# Changing a minibinder against a bacterial Dabb family protein

The target was a bacterial Dabb family protein: MIRHVIMLKLHEFADGCDKQTNARRVKEMMEAMRGNVAGLHSFEVGINQLDGPQAFDVVLISTLESWEALEAYRVHPLHLEVVELLKKVRSDRVVVDWEIAAT

The starting minibinder was: QERRYSRRELIRLIRDLYQEMASLSSVYRDIPVPEGESDRFLQRIYRVLRAVAAALRRRRARRARRQQ

Modelled complex:
């Protein structure tokens, strides 16, 4: 199995909304993928609650069935819809992908 | 220059690309075509899928050469 973790930093104002509103929009759109993407097992979205100079704003923690399932996930229409919003509102994105044991 | 397609043409092209991708790898089976989305979003999907399908075809060809 593959663990896929991304962290997003959002602009203070983008797409007509403040950062807090855009974080909720991103989370809601990401939540639409839960249970609707083949090969997506676990799925958790968090909005940061502790401010700080190194803090990011949104985290996605997910598990995909395989490296190939991660490829298919990236081109799924629901994921591409999230990408379109993120292009408008994110200022930074970091990612870690690694293999985990199926348990 | 991008070629412009009608909405019906885009949906057909997207469906055909997902079907081809599924023939190259089973992980692409059962991905729904988002027929209710905007024309701009459908064009975006089409561009992404063209690139991915091309990459899958190249990967298949490299594998076939190594097995000869």
């Amino acid at each position: 199995m593959i663990r896929h973790v991304i962290m997003l930093k959002l602009h203070e104002f983008a797409d007509g909304c403040d950062k807090q509103t855009n974080a909720r929009r991103v989370k809601e759109m990401m939540e639409a993928m839960r249970g609707n993407v083949a090969g997506l097992h676990s799925f958790e979205v968090g909005i940061n609650q502790l401010d700080g100079p190194q803090a990011f704003d949104v985290v996605l923690i997910s598990t995909l069935e395989s490296w190939e399932a991660l490829e298919a996930y990236r081109v799924h229409p629901l994921h591409l819809e999230v990408v379109e919003l993120l292009k408008k509102v994110r200022s930074d994105r970091v990612v870690v992908d690694w293999e985990i044991a199926a348990t | 220059q991008e070629r412009r397609y009608s909405r019906r043409e885009l949906i057909r092209l997207i469906r055909d690309l997902y079907q081809e991708m599924a023939s190259l790898s089973s992980v692409y089976r059962d991905i729904p075509v988002p027929e209710g989305e905007s024309d701009r979003f459908l064009q975006r999907i089409y561009r992404v899928l063209r690139a991915v399908a091309a990459a899958l075809r190249r990967r298949r060809a490299r594998r076939a050469r190594r097995q000869q």

All structures and binding outcomes here are computer predictions, not measurements.

## Design 1: Y18→R, I31→D, F41→V

The starting binder was the first template, meaning the best design so far. Its Y18 hydrogen-bonded to the backbone of target V75 and lay against P77, its I31 touched target H76 and P77, and its F41 covered target L80, E81 and E84.

The combination was predicted to reduce affinity. No reliable bound arrangement emerged, plausibly because two largely nonpolar contacts became charged while a third shrank.

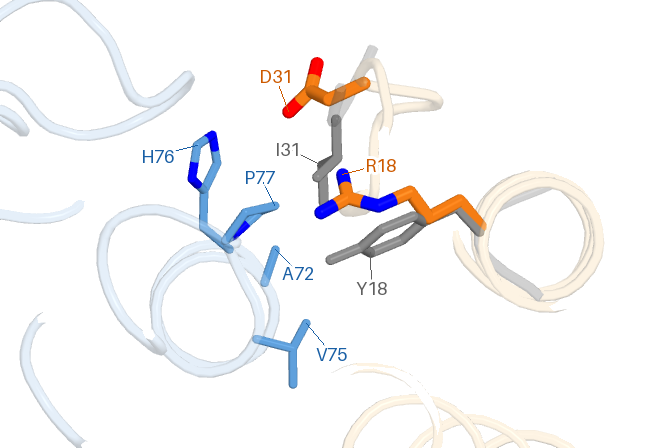
I31→D and Y18→R overlaid on the template's pose, with old side chains gray, new ones orange, and target A72, V75, H76 and P77 blue. Here and below, any dashes link polar atoms that lie close in one sampled model; some don't hold up in repeat predictions, and the text doesn't count them.

## Design 2: P32→R, F41→Y

P32, in the binder's loop, only grazed target H76 and P77, while F41 on helix 2 rested against target L80, E81 and E84.

This variant was expected to leave the binder less able to bind, and its placement was uncertain. Losing proline may have loosened the loop, or the added hydroxyl may have fitted poorly.

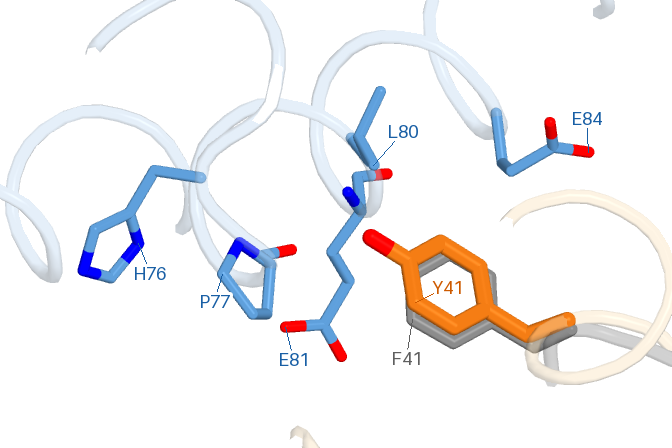
F41→Y overlaid on the template's pose, near target P77, L80, E81 and E84.

## Design 3: V48→I, V52→A

Both valines sat on binder helix 2 facing target V75, which V48 contacted and V52 only brushed.

With these changes, predicted association improved greatly, and this became the template. I48 now reached target L80, while A52 stayed in marginal contact with target V75. Isoleucine's extra carbon may have filled space beside the leucine, though neither change was tested alone.

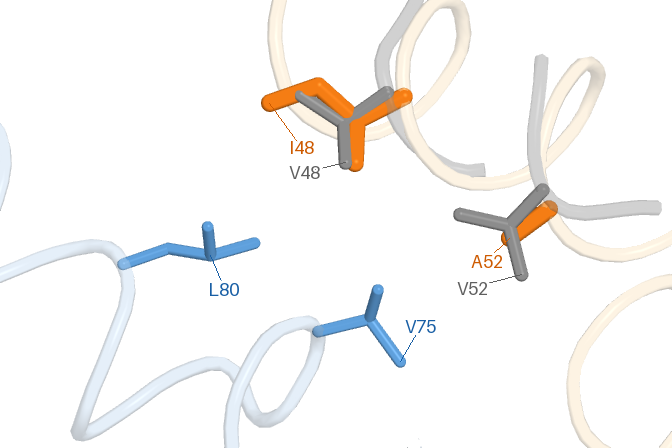
V48→I and V52→A beside target V75 and L80.

## Design 4: F41→M, R60→N, R63→G

Binder F41 lay across target L80, E81 and E84. Farther along helix 2, R60 skimmed target E68 and R63 formed a salt bridge with it.

The set was computed to lower affinity. M41 kept the same partners and binder P32 settled against target H76, but neither N60 nor G63 held a lasting contact. The lost salt bridge, glycine's weak helix preference and methionine's flexibility could each have contributed.

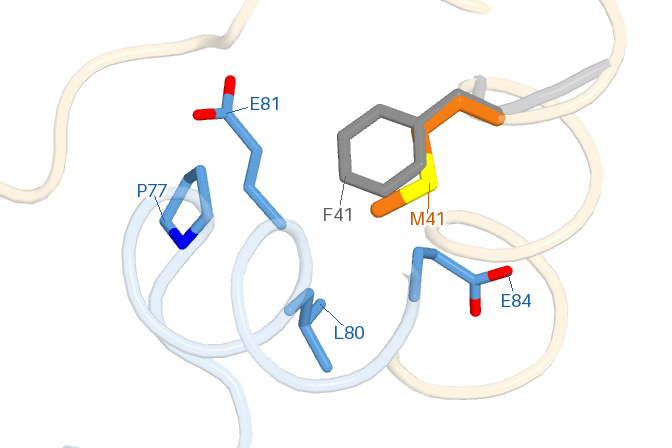
F41→M beside target P77, L80, E81 and E84.

## Design 5: R29→P, F41→Y, R44→D

Binder R29 had no consistent partner, and F41 covered target L80, E81 and E84. Binder R44 leaned on target E84 and formed a salt bridge with it, close to the positive target K87.

The variant was predicted to be far less able to bind, with no dependable pose. Aspartate probably turned attraction to target E84 into repulsion, although the tyrosine or a proline-constrained loop could also have hurt.

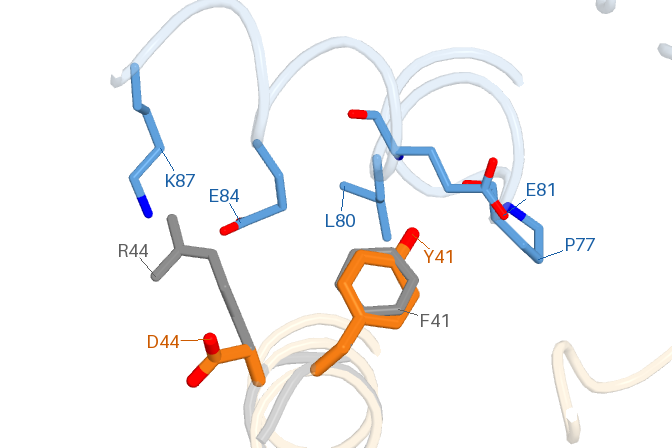
F41→Y and R44→D superimposed on the template's pose, near target L80, E81, E84 and K87.

## Design 6: Y18→T, R59→Q

Y18, on binder helix 1, hydrogen-bonded to the target's V75 backbone and touched its P77. Binder R59 made a salt bridge with target E71.

With this pair, modelled association deteriorated sharply, and the binder could not be placed reliably. Threonine was probably too short to reach the backbone as tyrosine had, and glutamine lacked the charge for a salt bridge.

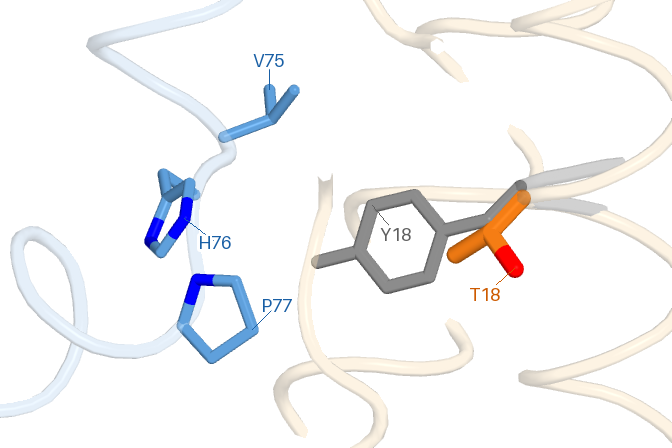
Y18→T overlaid on the template's pose, near target V75, H76 and P77.

## Design 7: V27→Y, P32→Y, F41→Y

In the binder's loop, V27 nestled against target E68, A69 and A72, and P32 brushed target H76 and P77. Binder F41 met target L80, E81 and E84.

Together the tyrosines were predicted to reduce affinity greatly. No trustworthy complex was available to explain why, but a large ring may have crowded the spot where valine fitted against the target's alanines.

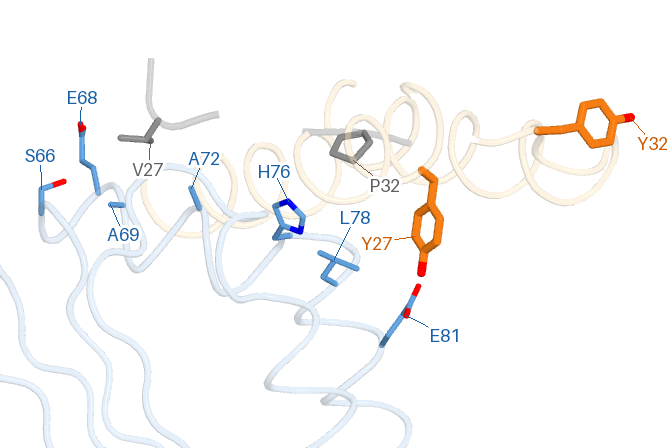
V27→Y and P32→Y superimposed on the template's pose, near target E68, A69, A72 and H76.

## Design 8: L49→H

L49, on binder helix 2, made a hydrophobic contact with target V75.

This single change was expected to leave the binder much less able to bind. The bound arrangement became uncertain, suggesting that a polar ring was a poor substitute for leucine against a valine side chain, which offers no hydrogen-bonding partner.

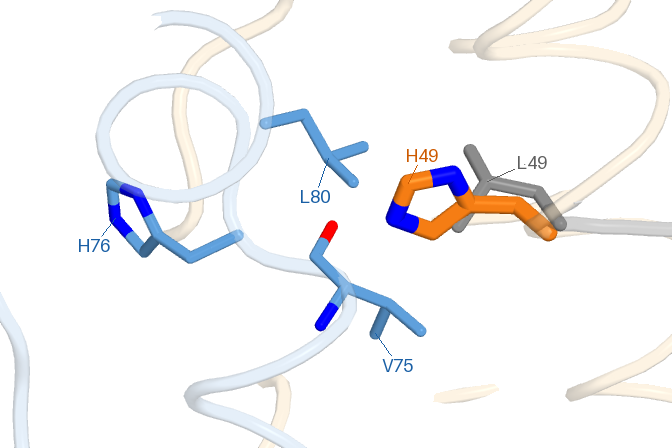
L49→H overlaid on the template's pose, near target V75, H76 and L80.

## Design 9: I45→A

I45, also on binder helix 2, pressed against target L80.

With alanine there, predicted association improved, and the change joined the template. A45 hardly reached target L80, so the contacts did not explain the gain. Alanine favors helices, and it may also have eased crowding between binder F41 and I48.

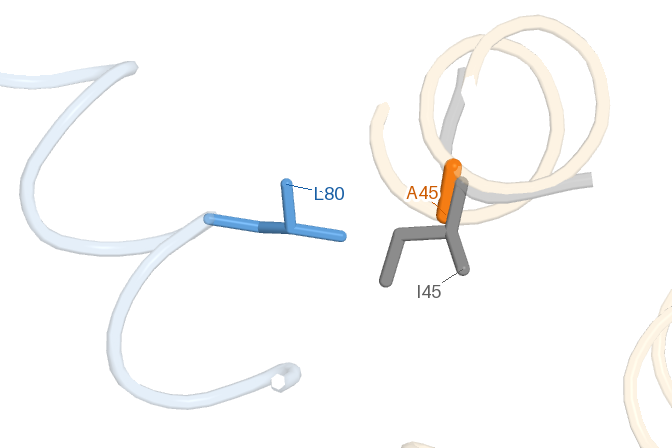
I45→A beside target L80.

## Design 10: A45→G, L49→Q

Binder A45 lightly touched target L80, and binder L49 sat against target V75.

The pair was computed to be strongly affinity-reducing, and gave no convincing pose. Glycine may have destabilized the helix, while glutamine, like histidine before it, put polar atoms at a nonpolar contact.

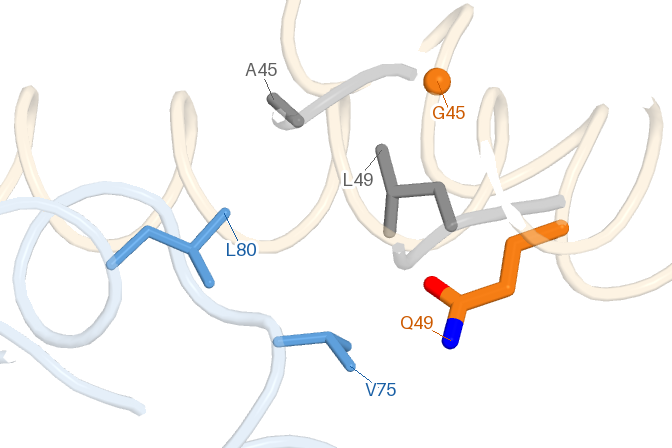
L49→Q and A45→G overlaid on the template's pose, near target V75 and L80.

## Design 11: A55→R

A55, on binder helix 2, had no persistent contact with the target.

The variant was predicted to be about as able to bind as the template, and was not kept. R55 formed a salt bridge with target E71, while target V75 gained contact with binder I48 and lost it with binder Y28. An exposed salt bridge may have barely repaid the cost of ordering and partly desolvating arginine.

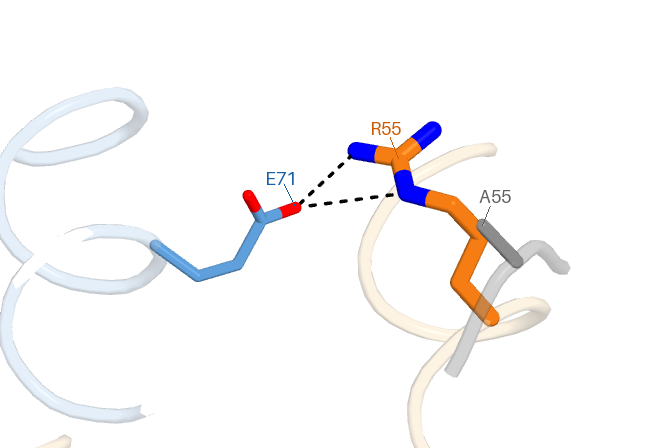
A55→R beside target E71.

## Design 12: V27→A, Y28→F, A55→R

Binder V27 touched target E68, A69 and A72, and its neighbor Y28 lay on target A72 and V75. Binder A55 had no regular partner.

With these changes, modelled association improved, and all three entered the template. A27 touched only target E68, F28 added target E71 to the ring's contacts, R55 paired with that same glutamate, and binder P32 met target H76. Since A55→R alone had been neutral, the loop changes probably mattered, alone or together with it. Trimming them may have let the loop sit closer.

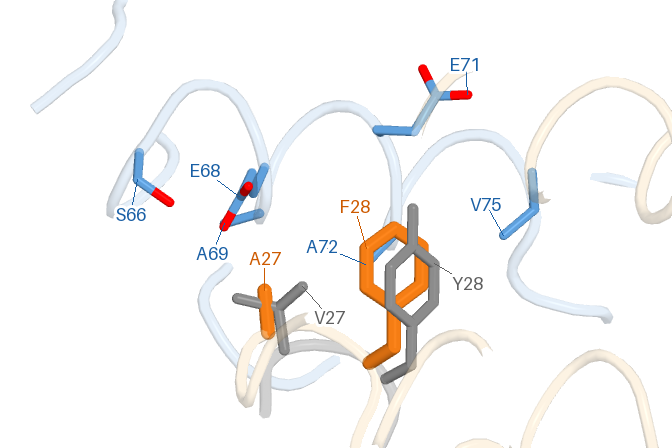
Y28→F and V27→A beside target E68, A69, E71, A72 and V75.

## Design 13: E37→A, R44→N, L49→F

Binder E37 touched target E81 despite their like charges, binder R44 formed its salt bridge with target E84, and binder L49 contacted target V75.

The combination was predicted to cut affinity heavily. A37 lost contact, N44 hydrogen-bonded to target E84, and F49 reached both target V75 and L80, but binder Y18 lost its hydrogen bond to the target backbone. The larger ring may have shifted the binder, and the lost bonds apparently outweighed any relief of repulsion.

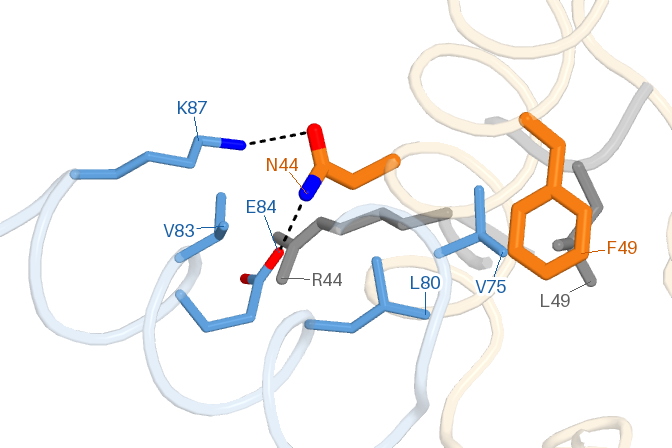
R44→N and L49→F beside target V75, L80, E84 and K87.

## Design 14: F41→Y

This time binder F41, lying across target L80, E81 and E84, was changed alone.

The variant was expected to be far less able to bind. Y41 gained a hydrogen bond to the backbone of target P77 and kept target L80 and E81, but lost E84. Accommodating the hydroxyl probably moved the ring from a better position, so an added hydrogen bond was no guarantee of a gain.

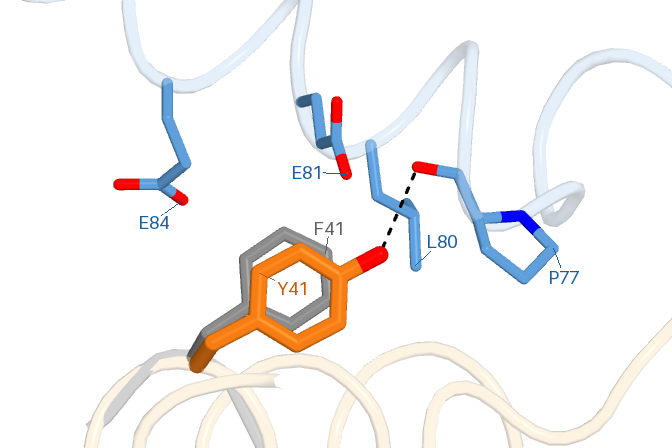
F41→Y beside target P77, L80, E81 and E84.

## Design 15: Q1→H, R44→D

Binder Q1 made no lasting contact, whereas binder R44 paired with target E84 near target K87.

With these changes, predicted association deteriorated greatly. H1 remained unengaged, and D44 formed a salt bridge with target K87 but sat near the negative E84. Binder I31 and P32 picked up target A72 and P77 respectively, while binder R60 lost the salt bridge it had by then formed with target E68. The charge reversal was the likelier cause, suggesting that target E84 was a more useful partner than K87.

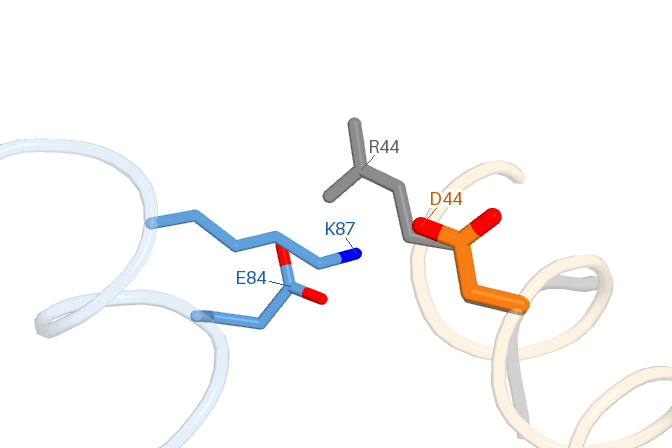
R44→D beside target E84 and K87.

## Design 16: F41→I, R60→I

Binder F41 spanned target L80, E81 and E84, and binder R60 formed a salt bridge with target E68.

The pair was computed to reduce affinity steeply. I41 retained only target E84, and I60 had no stable partner. Binder Y18, R44 and I48 lost their packing against target P77, E84 and L80 respectively, while binder I31, P32 and I48 gained target A72, P77 and V75. Removing both the ring and the charge seemed to let the interface slip.

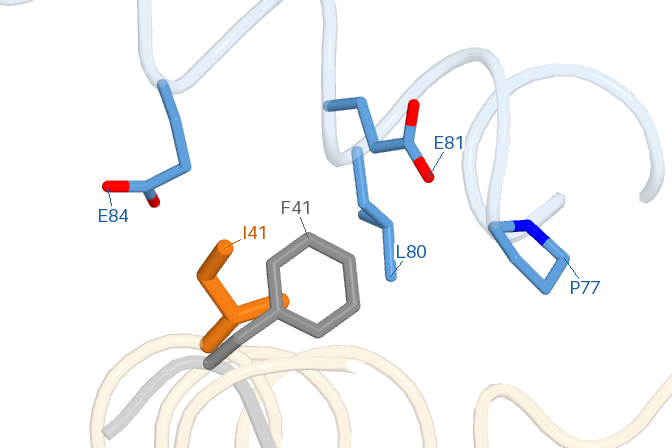
F41→I beside target P77, L80, E81 and E84.

## Design 17: I31→E, I48→L, L56→D

Binder I31 rested on target H76 and P77, binder I48 met target L80, and binder L56 just reached target E68.

The variant was predicted to be much less able to bind, and no reliable complex emerged. Glutamate may have spoiled a nonpolar contact and aspartate may have repelled target E68, while the effect of I48→L could not be separated.

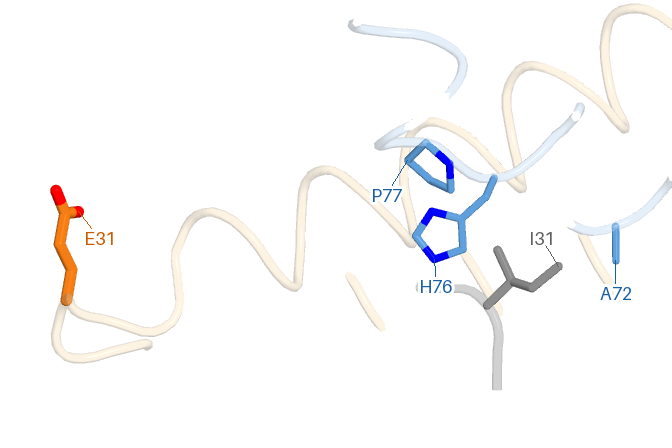
I31→E overlaid on the template's pose, near target A72, H76 and P77.

## The combination of V27→A, Y28→F, I45→A, V48→I, V52→A and A55→R

Design 12 was the best overall, with a confidently modelled interface and far better predicted binding than the start.

Its sequence was: QERRYSRRELIRLIRDLYQEMASLSSAFRDIPVPEGESDRFLQRAYRILRAAAARLRRRRARRARRQQ

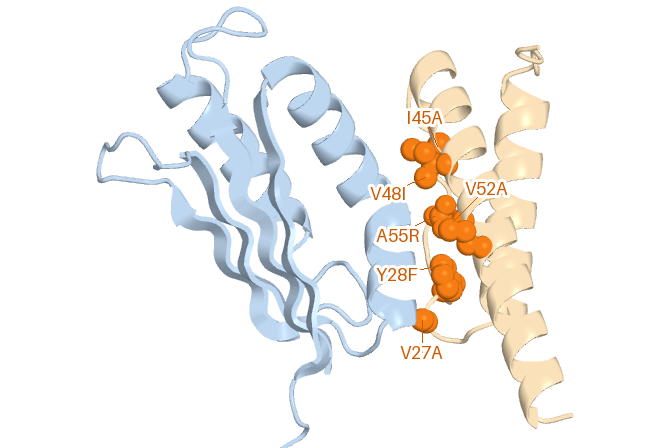
The final complex, with the target pale blue, the binder pale orange and side chains that differ from the start as orange spheres.

## What this target wants from a binder

The predictions favored nonpolar cover over target V75, P77 and L80. On the binder, that meant phenylalanine at 28 and 41, isoleucine at 31 and 48, leucine at 49, and a tyrosine at 18 that also hydrogen-bonded to the target backbone. Alanine was preferred to isoleucine at 45, and appeared at 27 and 52 in improved combinations. Around this patch, the favored design set binder R44, R55 and R60 against target E84, E71 and E68, although adding R55 alone made little difference.

The clearest things to avoid were tyrosine at binder position 41 and histidine at 49, each tested alone. With less certainty, because the changes came in groups, the predictions also disfavored the other replacements tried at those positions, losing Y18 or R44, acidic residues at 31, a bulky ring at 27, and glycine in helix 2.